The target is a WXG100 family type VII secretion target from Actinomycetes, possibly a single domain of the full protein. Its site is a helical surface with aromatic residues in the middle and mostly charged ones toward either end.

Target sequence: MPTFENPAADADEVQAALRALAHATRSIDDPRQVYSVLGSLTSAIASLSQSLHQLAAFHDGEVKKGVWVAGDSRAGRVATYQVSWELHRAGEILRQVSESIASAHNAESRITYTHRDFPDLSEAPHRSAGQGLSL

Starting binder, a 70-residue minibinder: NRRKEWLEYMMKIAKRFIKELKKELKEFSKDESSSGDGSEEDKELLKELKDMLKRMKEFLKELREKLKAD

All structures and outcomes here are computed from models of the complex, and none is measured. The starting design, our initial lead, lays two helices across the target's Tyr81, Trp85 and His88, with salt bridges to Arg74 and Arg77 at one end and Glu99 at the other. Substitutions are always in the binder.

We begin with phenylalanine 17 to asparagine and methionine 56 to isoleucine, and predicted affinity holds steady. The phenylalanine in helix 1 rests on the target's Ser84, Trp85 and His88, whereas the asparagine only grazes Trp85. In helix 2, isoleucine keeps the methionine's contact with Trp85. The contacts do not explain why losing the ring costs so little.

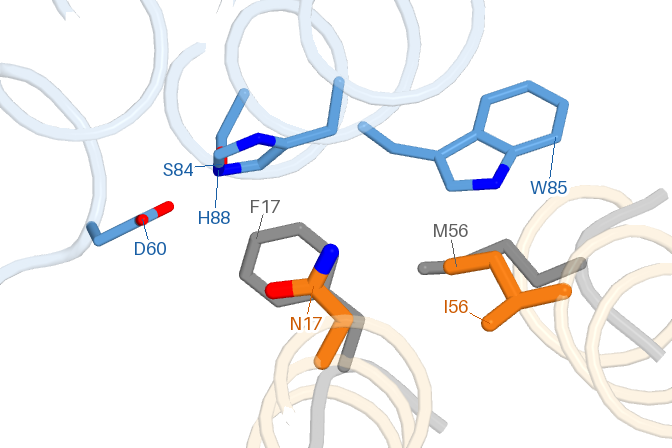
Phenylalanine 17 to asparagine and methionine 56 to isoleucine near the target's Ser84, Trp85 and His88, with old side chains gray, new ones orange and target residues blue. The close-ups each come from a single predicted structure, whose polar contacts are dashed; the text follows the consensus of the predictions, so the two can differ.

Arginine 3 to glutamate with tryptophan 6 to asparagine ranks about level with the current lead. Position 3 trades a salt bridge to the target's Glu99 for one to Arg95, though it now sits near Glu99's like charge. Position 6 loses His53 and Glu92 but keeps Arg95. The mixed charges here seem to offer a partner for either sign.

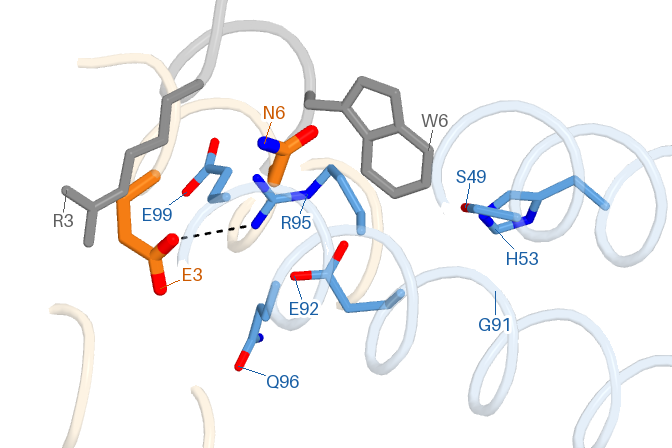
Arginine 3 to glutamate and tryptophan 6 to asparagine, near the target's His53, Glu92, Arg95 and Glu99.

With leucine 7 to methionine and isoleucine 13 to valine, the model sees no real difference. Position 7 is marginal to the interface either way, and the smaller valine still reaches the target's His88.

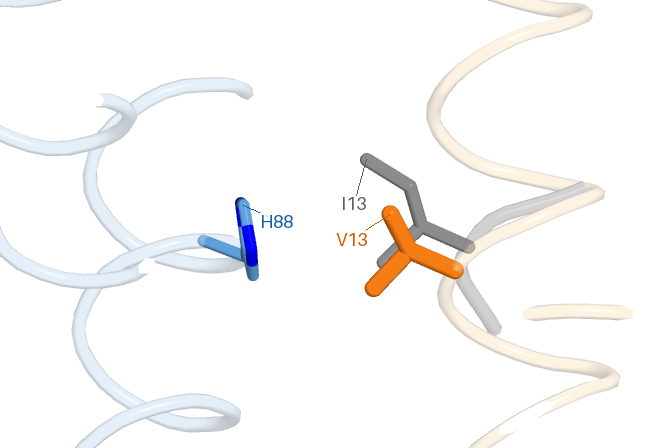
Isoleucine 13 to valine, beside the target's His88.

Arginine 55 to lysine leaves predicted affinity unchanged. The salt bridge from helix 2 to the target's Glu86 gives way to packing on Trp85, so that bridge appears replaceable.

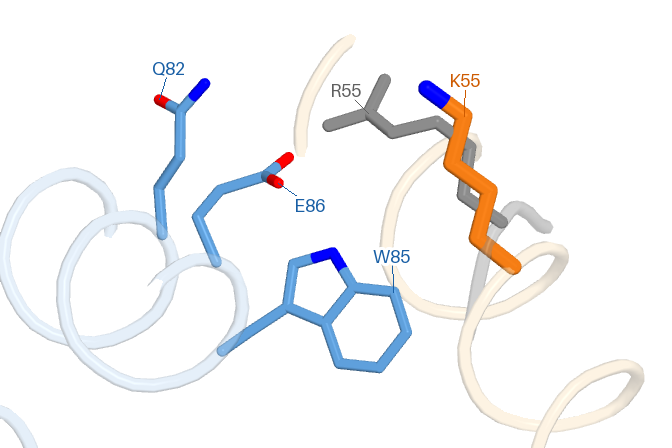
Arginine 55 to lysine, with the target's Gln82, Trp85 and Glu86.

Glutamate 24 to aspartate is expected to bind about as well as the current lead. Although a carbon shorter, the acid retains both the salt bridge to the target's Arg77 and the hydrogen bond to Tyr81.

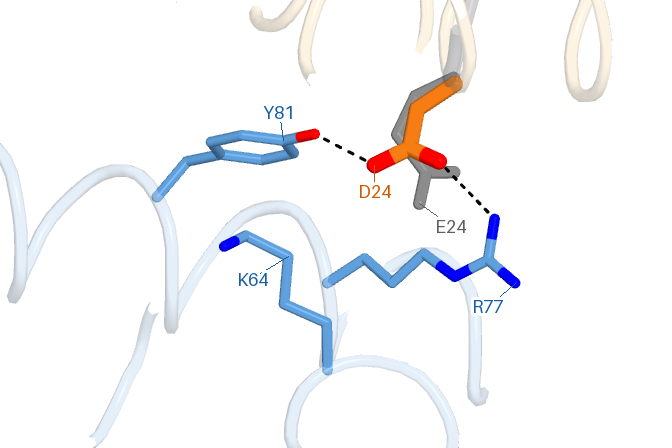
Glutamate 24 to aspartate, with the old binder laid onto the new pose, near the target's Lys64, Arg77 and Tyr81.

Leucine 45 to isoleucine does not move the ranking. The isomer stays against the target's Arg74 and Ala75 but lets go of Val78, which the binder's Leu49 also covers.

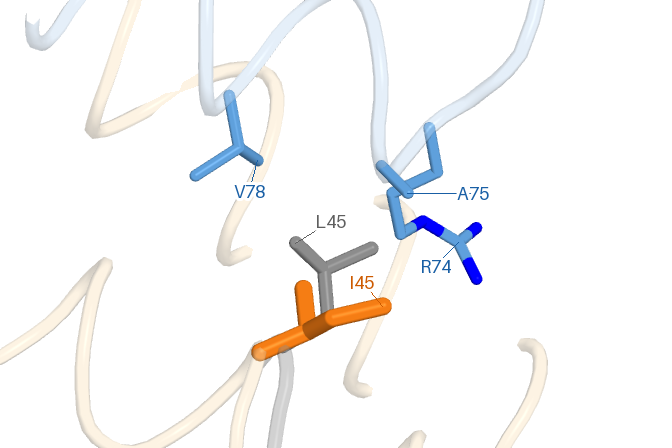
Leucine 45 to isoleucine, with the target's Arg74, Ala75 and Val78.

A candidate combining arginine 3 to histidine and glutamate 20 to arginine is about as likely to bind, by the model. Histidine replaces the salt bridge with hydrogen bonds to the target's Arg95 and Glu99. Position 20 lies against Tyr81 with either charge, probably through the aliphatic stem of its side chain.

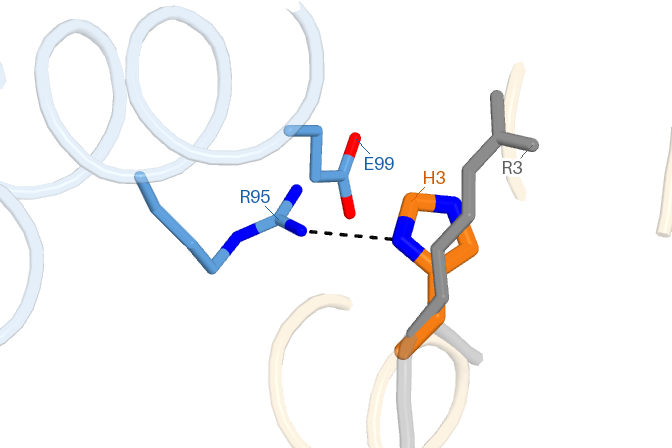
Arginine 3 to histidine, with the target's Arg95 and Glu99.

For glutamate 20 to lysine and leucine 21 to histidine, predicted affinity again stays put. Both new side chains lean on the target's Tyr81 as the old ones did, so this contact tolerates some polarity.

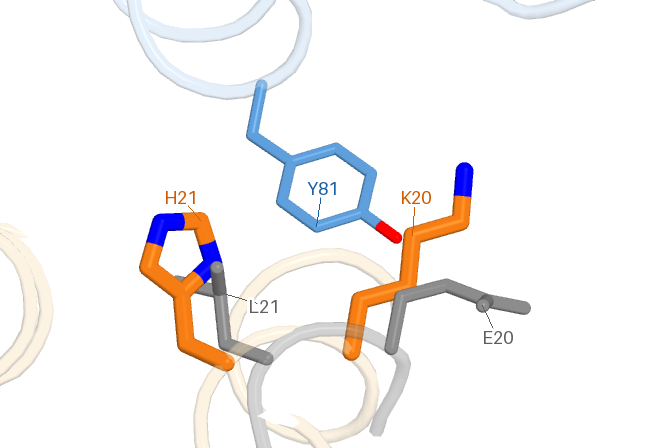
Glutamate 20 to lysine and leucine 21 to histidine, beside the target's Tyr81.

Methionine 52 to isoleucine with leucine 63 to tyrosine ranks much the same. Isoleucine keeps the target's Gln82 but loses Tyr81. The tyrosine adds a hydrogen bond to Glu92, while the binder's Phe59 slips off that residue, so gains and losses may cancel.

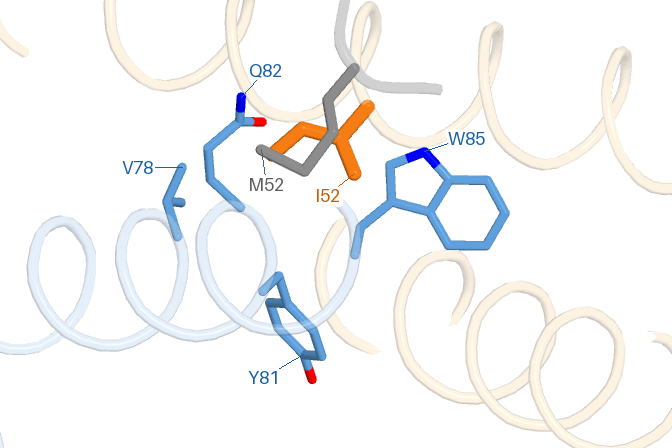
Methionine 52 to isoleucine, with the target's Val78, Tyr81, Gln82 and Trp85.

Tryptophan 6 to arginine has no appreciable effect on predicted affinity. The ring's packing on the target's His53 and Glu92 is exchanged for salt bridges to Glu92 and Glu99. Repulsion from the neighboring Arg95 may offset them.

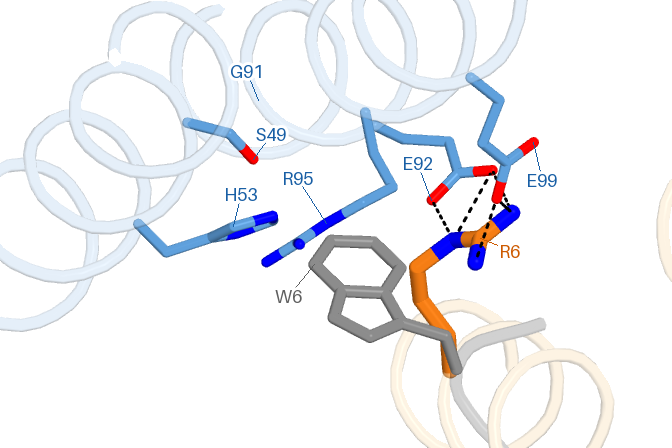
Tryptophan 6 to arginine, among the target's His53, Glu92, Arg95 and Glu99.

Leucine 7 to valine, phenylalanine 28 to tryptophan and phenylalanine 59 to histidine together rank alongside the current lead. Valine has no steady contact, and tryptophan lies on the target's Arg74 just as phenylalanine did. Histidine gives up Arg89 and Glu92 but keeps a ring against Trp85.

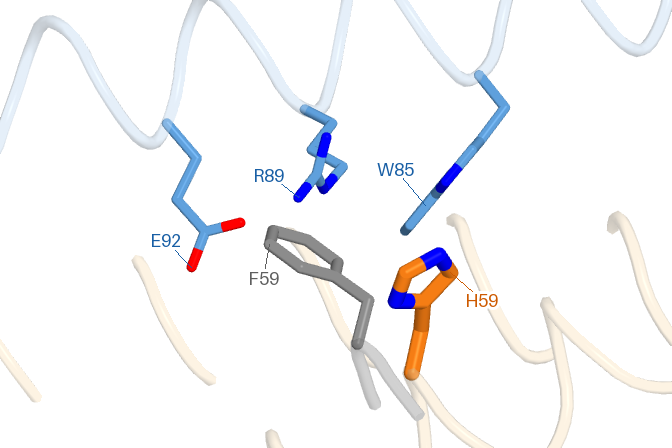
Phenylalanine 59 to histidine, with the target's Trp85, Arg89 and Glu92.

With leucine 21 to phenylalanine, predicted affinity rises, and this candidate becomes the current lead. Both residues contact the target's Tyr81, but phenylalanine offers a broader nonpolar face, which plausibly suits the tyrosine better than leucine or the smaller, more polar histidine tried earlier. Along the same helix, the binder's Met10 moves from the target's His53 to Trp85.

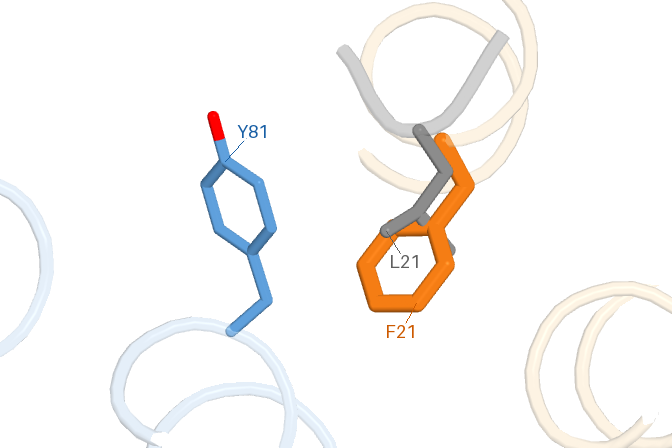
Leucine 21 to phenylalanine, against the target's Tyr81.

Phenylalanine 59 to serine ranks worse. In the current lead this ring spans the target's Trp85, Arg89, Glu92 and Ile93; with serine, the model cannot place the binder confidently. Since histidine was tolerated in an earlier combination, the likely need is for enough bulk to cover Trp85.

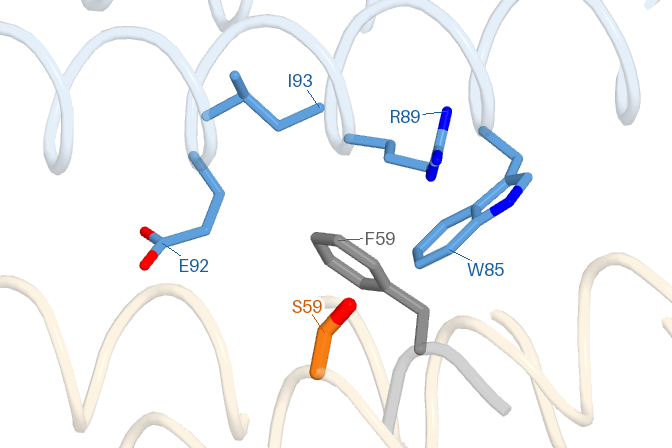
Phenylalanine 59 to serine, with the target's Trp85, Arg89, Glu92 and Ile93.

The candidate carrying methionine 10 to leucine, phenylalanine 17 to asparagine and lysine 54 to threonine is expected to be a stronger binder, and all three substitutions enter the current lead. The pose shifts. Position 10 exchanges the target's Trp85 for His53 while keeping His88 and Glu92. The binder's Asn17 leaves the phenylalanine's patch on Trp85 and His88, hydrogen bonds to Asp60 and Ser84, and touches Tyr81. Position 54 has no steady contact before or after.

An amide suits those polar partners, but the same asparagine brought no gain in the first candidate. Its value may depend on the new pose, and no single substitution can take the credit.

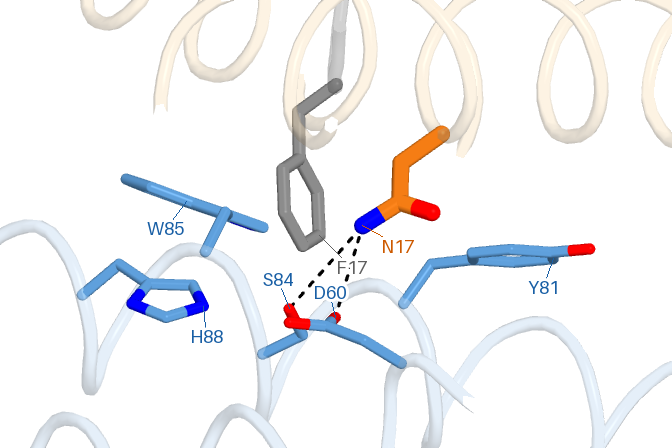
Phenylalanine 17 to asparagine, with the target's Asp60, Tyr81, Ser84, Trp85 and His88.

Predicted affinity falls sharply with glutamate 24 to proline and methionine 56 to glutamine. The glutamate had paired with the target's Arg77 and the methionine had rested on Trp85; now no reliable pose emerges. Proline removes the charge and may kink helix 1, while glutamine puts a polar group where nonpolar methionine and isoleucine both fit. Either could be responsible.

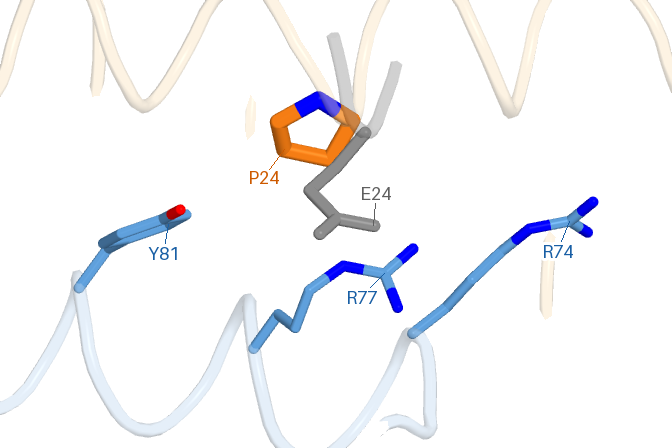
Glutamate 24 to proline, with the target's Arg74, Arg77 and Tyr81.

Arginine 16 to lysine with leucine 49 to isoleucine is less likely to bind, by the model. The arginine donates a hydrogen bond to the backbone of the target's Asp60, which lysine only brushes, and the binder's Asn17 loses its hold on Asp60 and Tyr81. Isoleucine still contacts Val78. The loosening around Asp60 is a plausible cause, though the two substitutions are not separated.

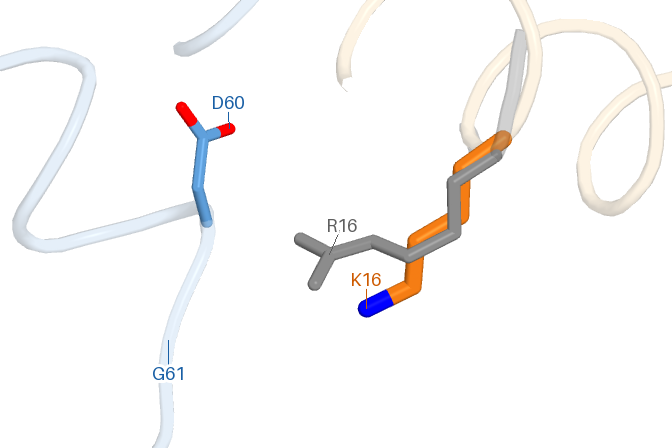
Arginine 16 to lysine, near the target's Asp60 and Gly61.

Arginine 16 to phenylalanine with leucine 49 to methionine ranks on a par with the current lead. The backbone hydrogen bond goes here too, but the ring settles on the target's Gly61, and the binder's Asn17 keeps Asp60 while losing Ser84. Methionine maintains the Val78 contact. Arginine itself thus seems dispensable, perhaps so long as this region stays engaged.

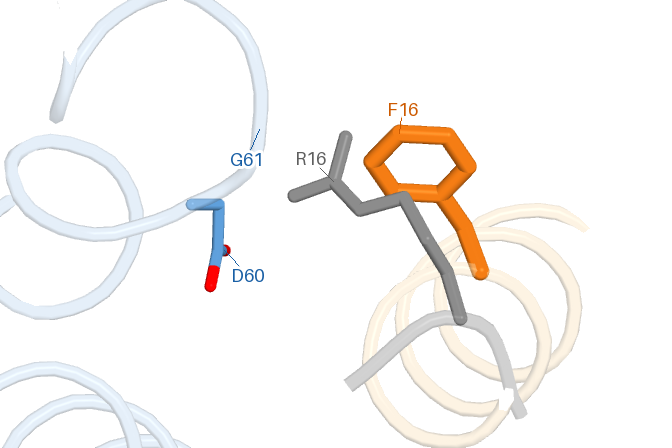
Arginine 16 to phenylalanine, near the target's Asp60 and Gly61.

Methionine 52 to asparagine together with arginine 55 to glycine ranks far better and becomes the current lead. Asparagine gives up the target's Val78, keeps Gln82 and gains a hydrogen bond to Trp85, whose ring NH is a natural donor for an amide oxygen. Glycine all but vacates the arginine's place on Trp85. Meanwhile the binder's Met56 reaches the target's Tyr81, and its Glu62 meets Arg89. Removing two long side chains may let helix 2 seat more closely, but neither substitution is tested alone.

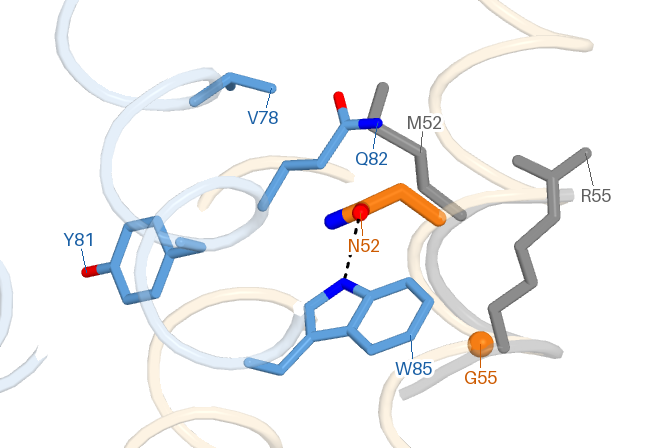
Methionine 52 to asparagine and arginine 55 to glycine, with the target's Val78, Tyr81, Gln82 and Trp85.

Lysine 4 to glutamate and lysine 66 to glutamate leave predicted affinity about where it was. Position 4 has no steady partner, and position 66 goes from skimming the target's Glu92 and Gln96 to skimming only Gln96. Both are probably too peripheral for charge reversal to matter.

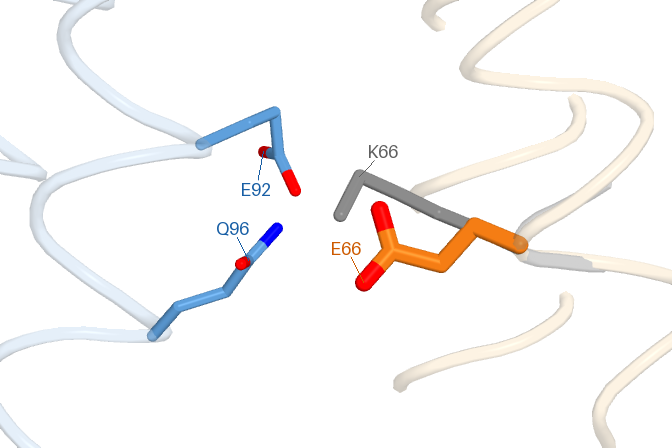
Lysine 66 to glutamate, near the target's Glu92 and Gln96.

The best design overall is therefore the lead with Leu10, Asn17, Phe21, Asn52, Thr54 and Gly55. It ranks far better than the start, and its interface is modeled with confidence.

Final sequence: NRRKEWLEYLMKIAKRNIKEFKKELKEFSKDESSSGDGSEEDKELLKELKDNLTGMKEFLKELREKLKAD

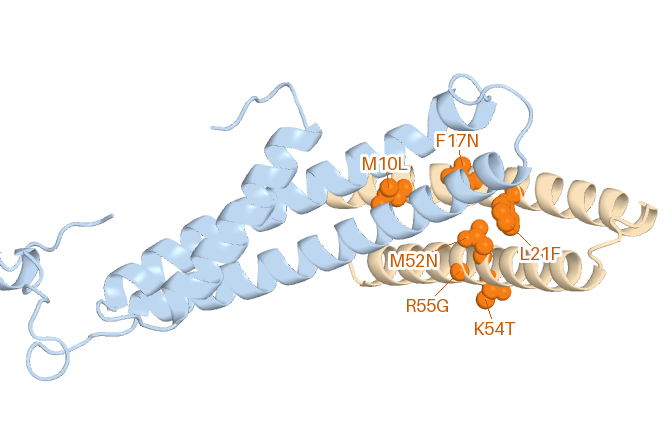
The whole final complex, with the target pale blue, the binder pale orange and side chains that differ from the start as orange spheres.

The predictions favor a binder that covers the target's Tyr81 and Trp85. That means phenylalanine at binder position 21, a nonpolar side chain at 56 and a ring at 59, with Leu10 on the target's His88 and Leu49 on Val78. Beside this core they favor compact polar residues, at least in the combinations tried: Asn17 bonding to the target's Asp60 and Lys64, and Asn52 bonding to Trp85, accompanied by glycine at 55.

Around the rim, the modeled binder offers acids at 20, 24, 31 and 62 to the target's Lys64, Arg77, Arg74 and Arg89, respectively, although position 20 accepted positive residues in the starting background. Binder positions 3, 4, 6, 7 and 66 look permissive. The model argues against shrinking position 59 to serine, against proline at 24 combined with glutamine at 56, and against lysine at 16 combined with isoleucine at 49.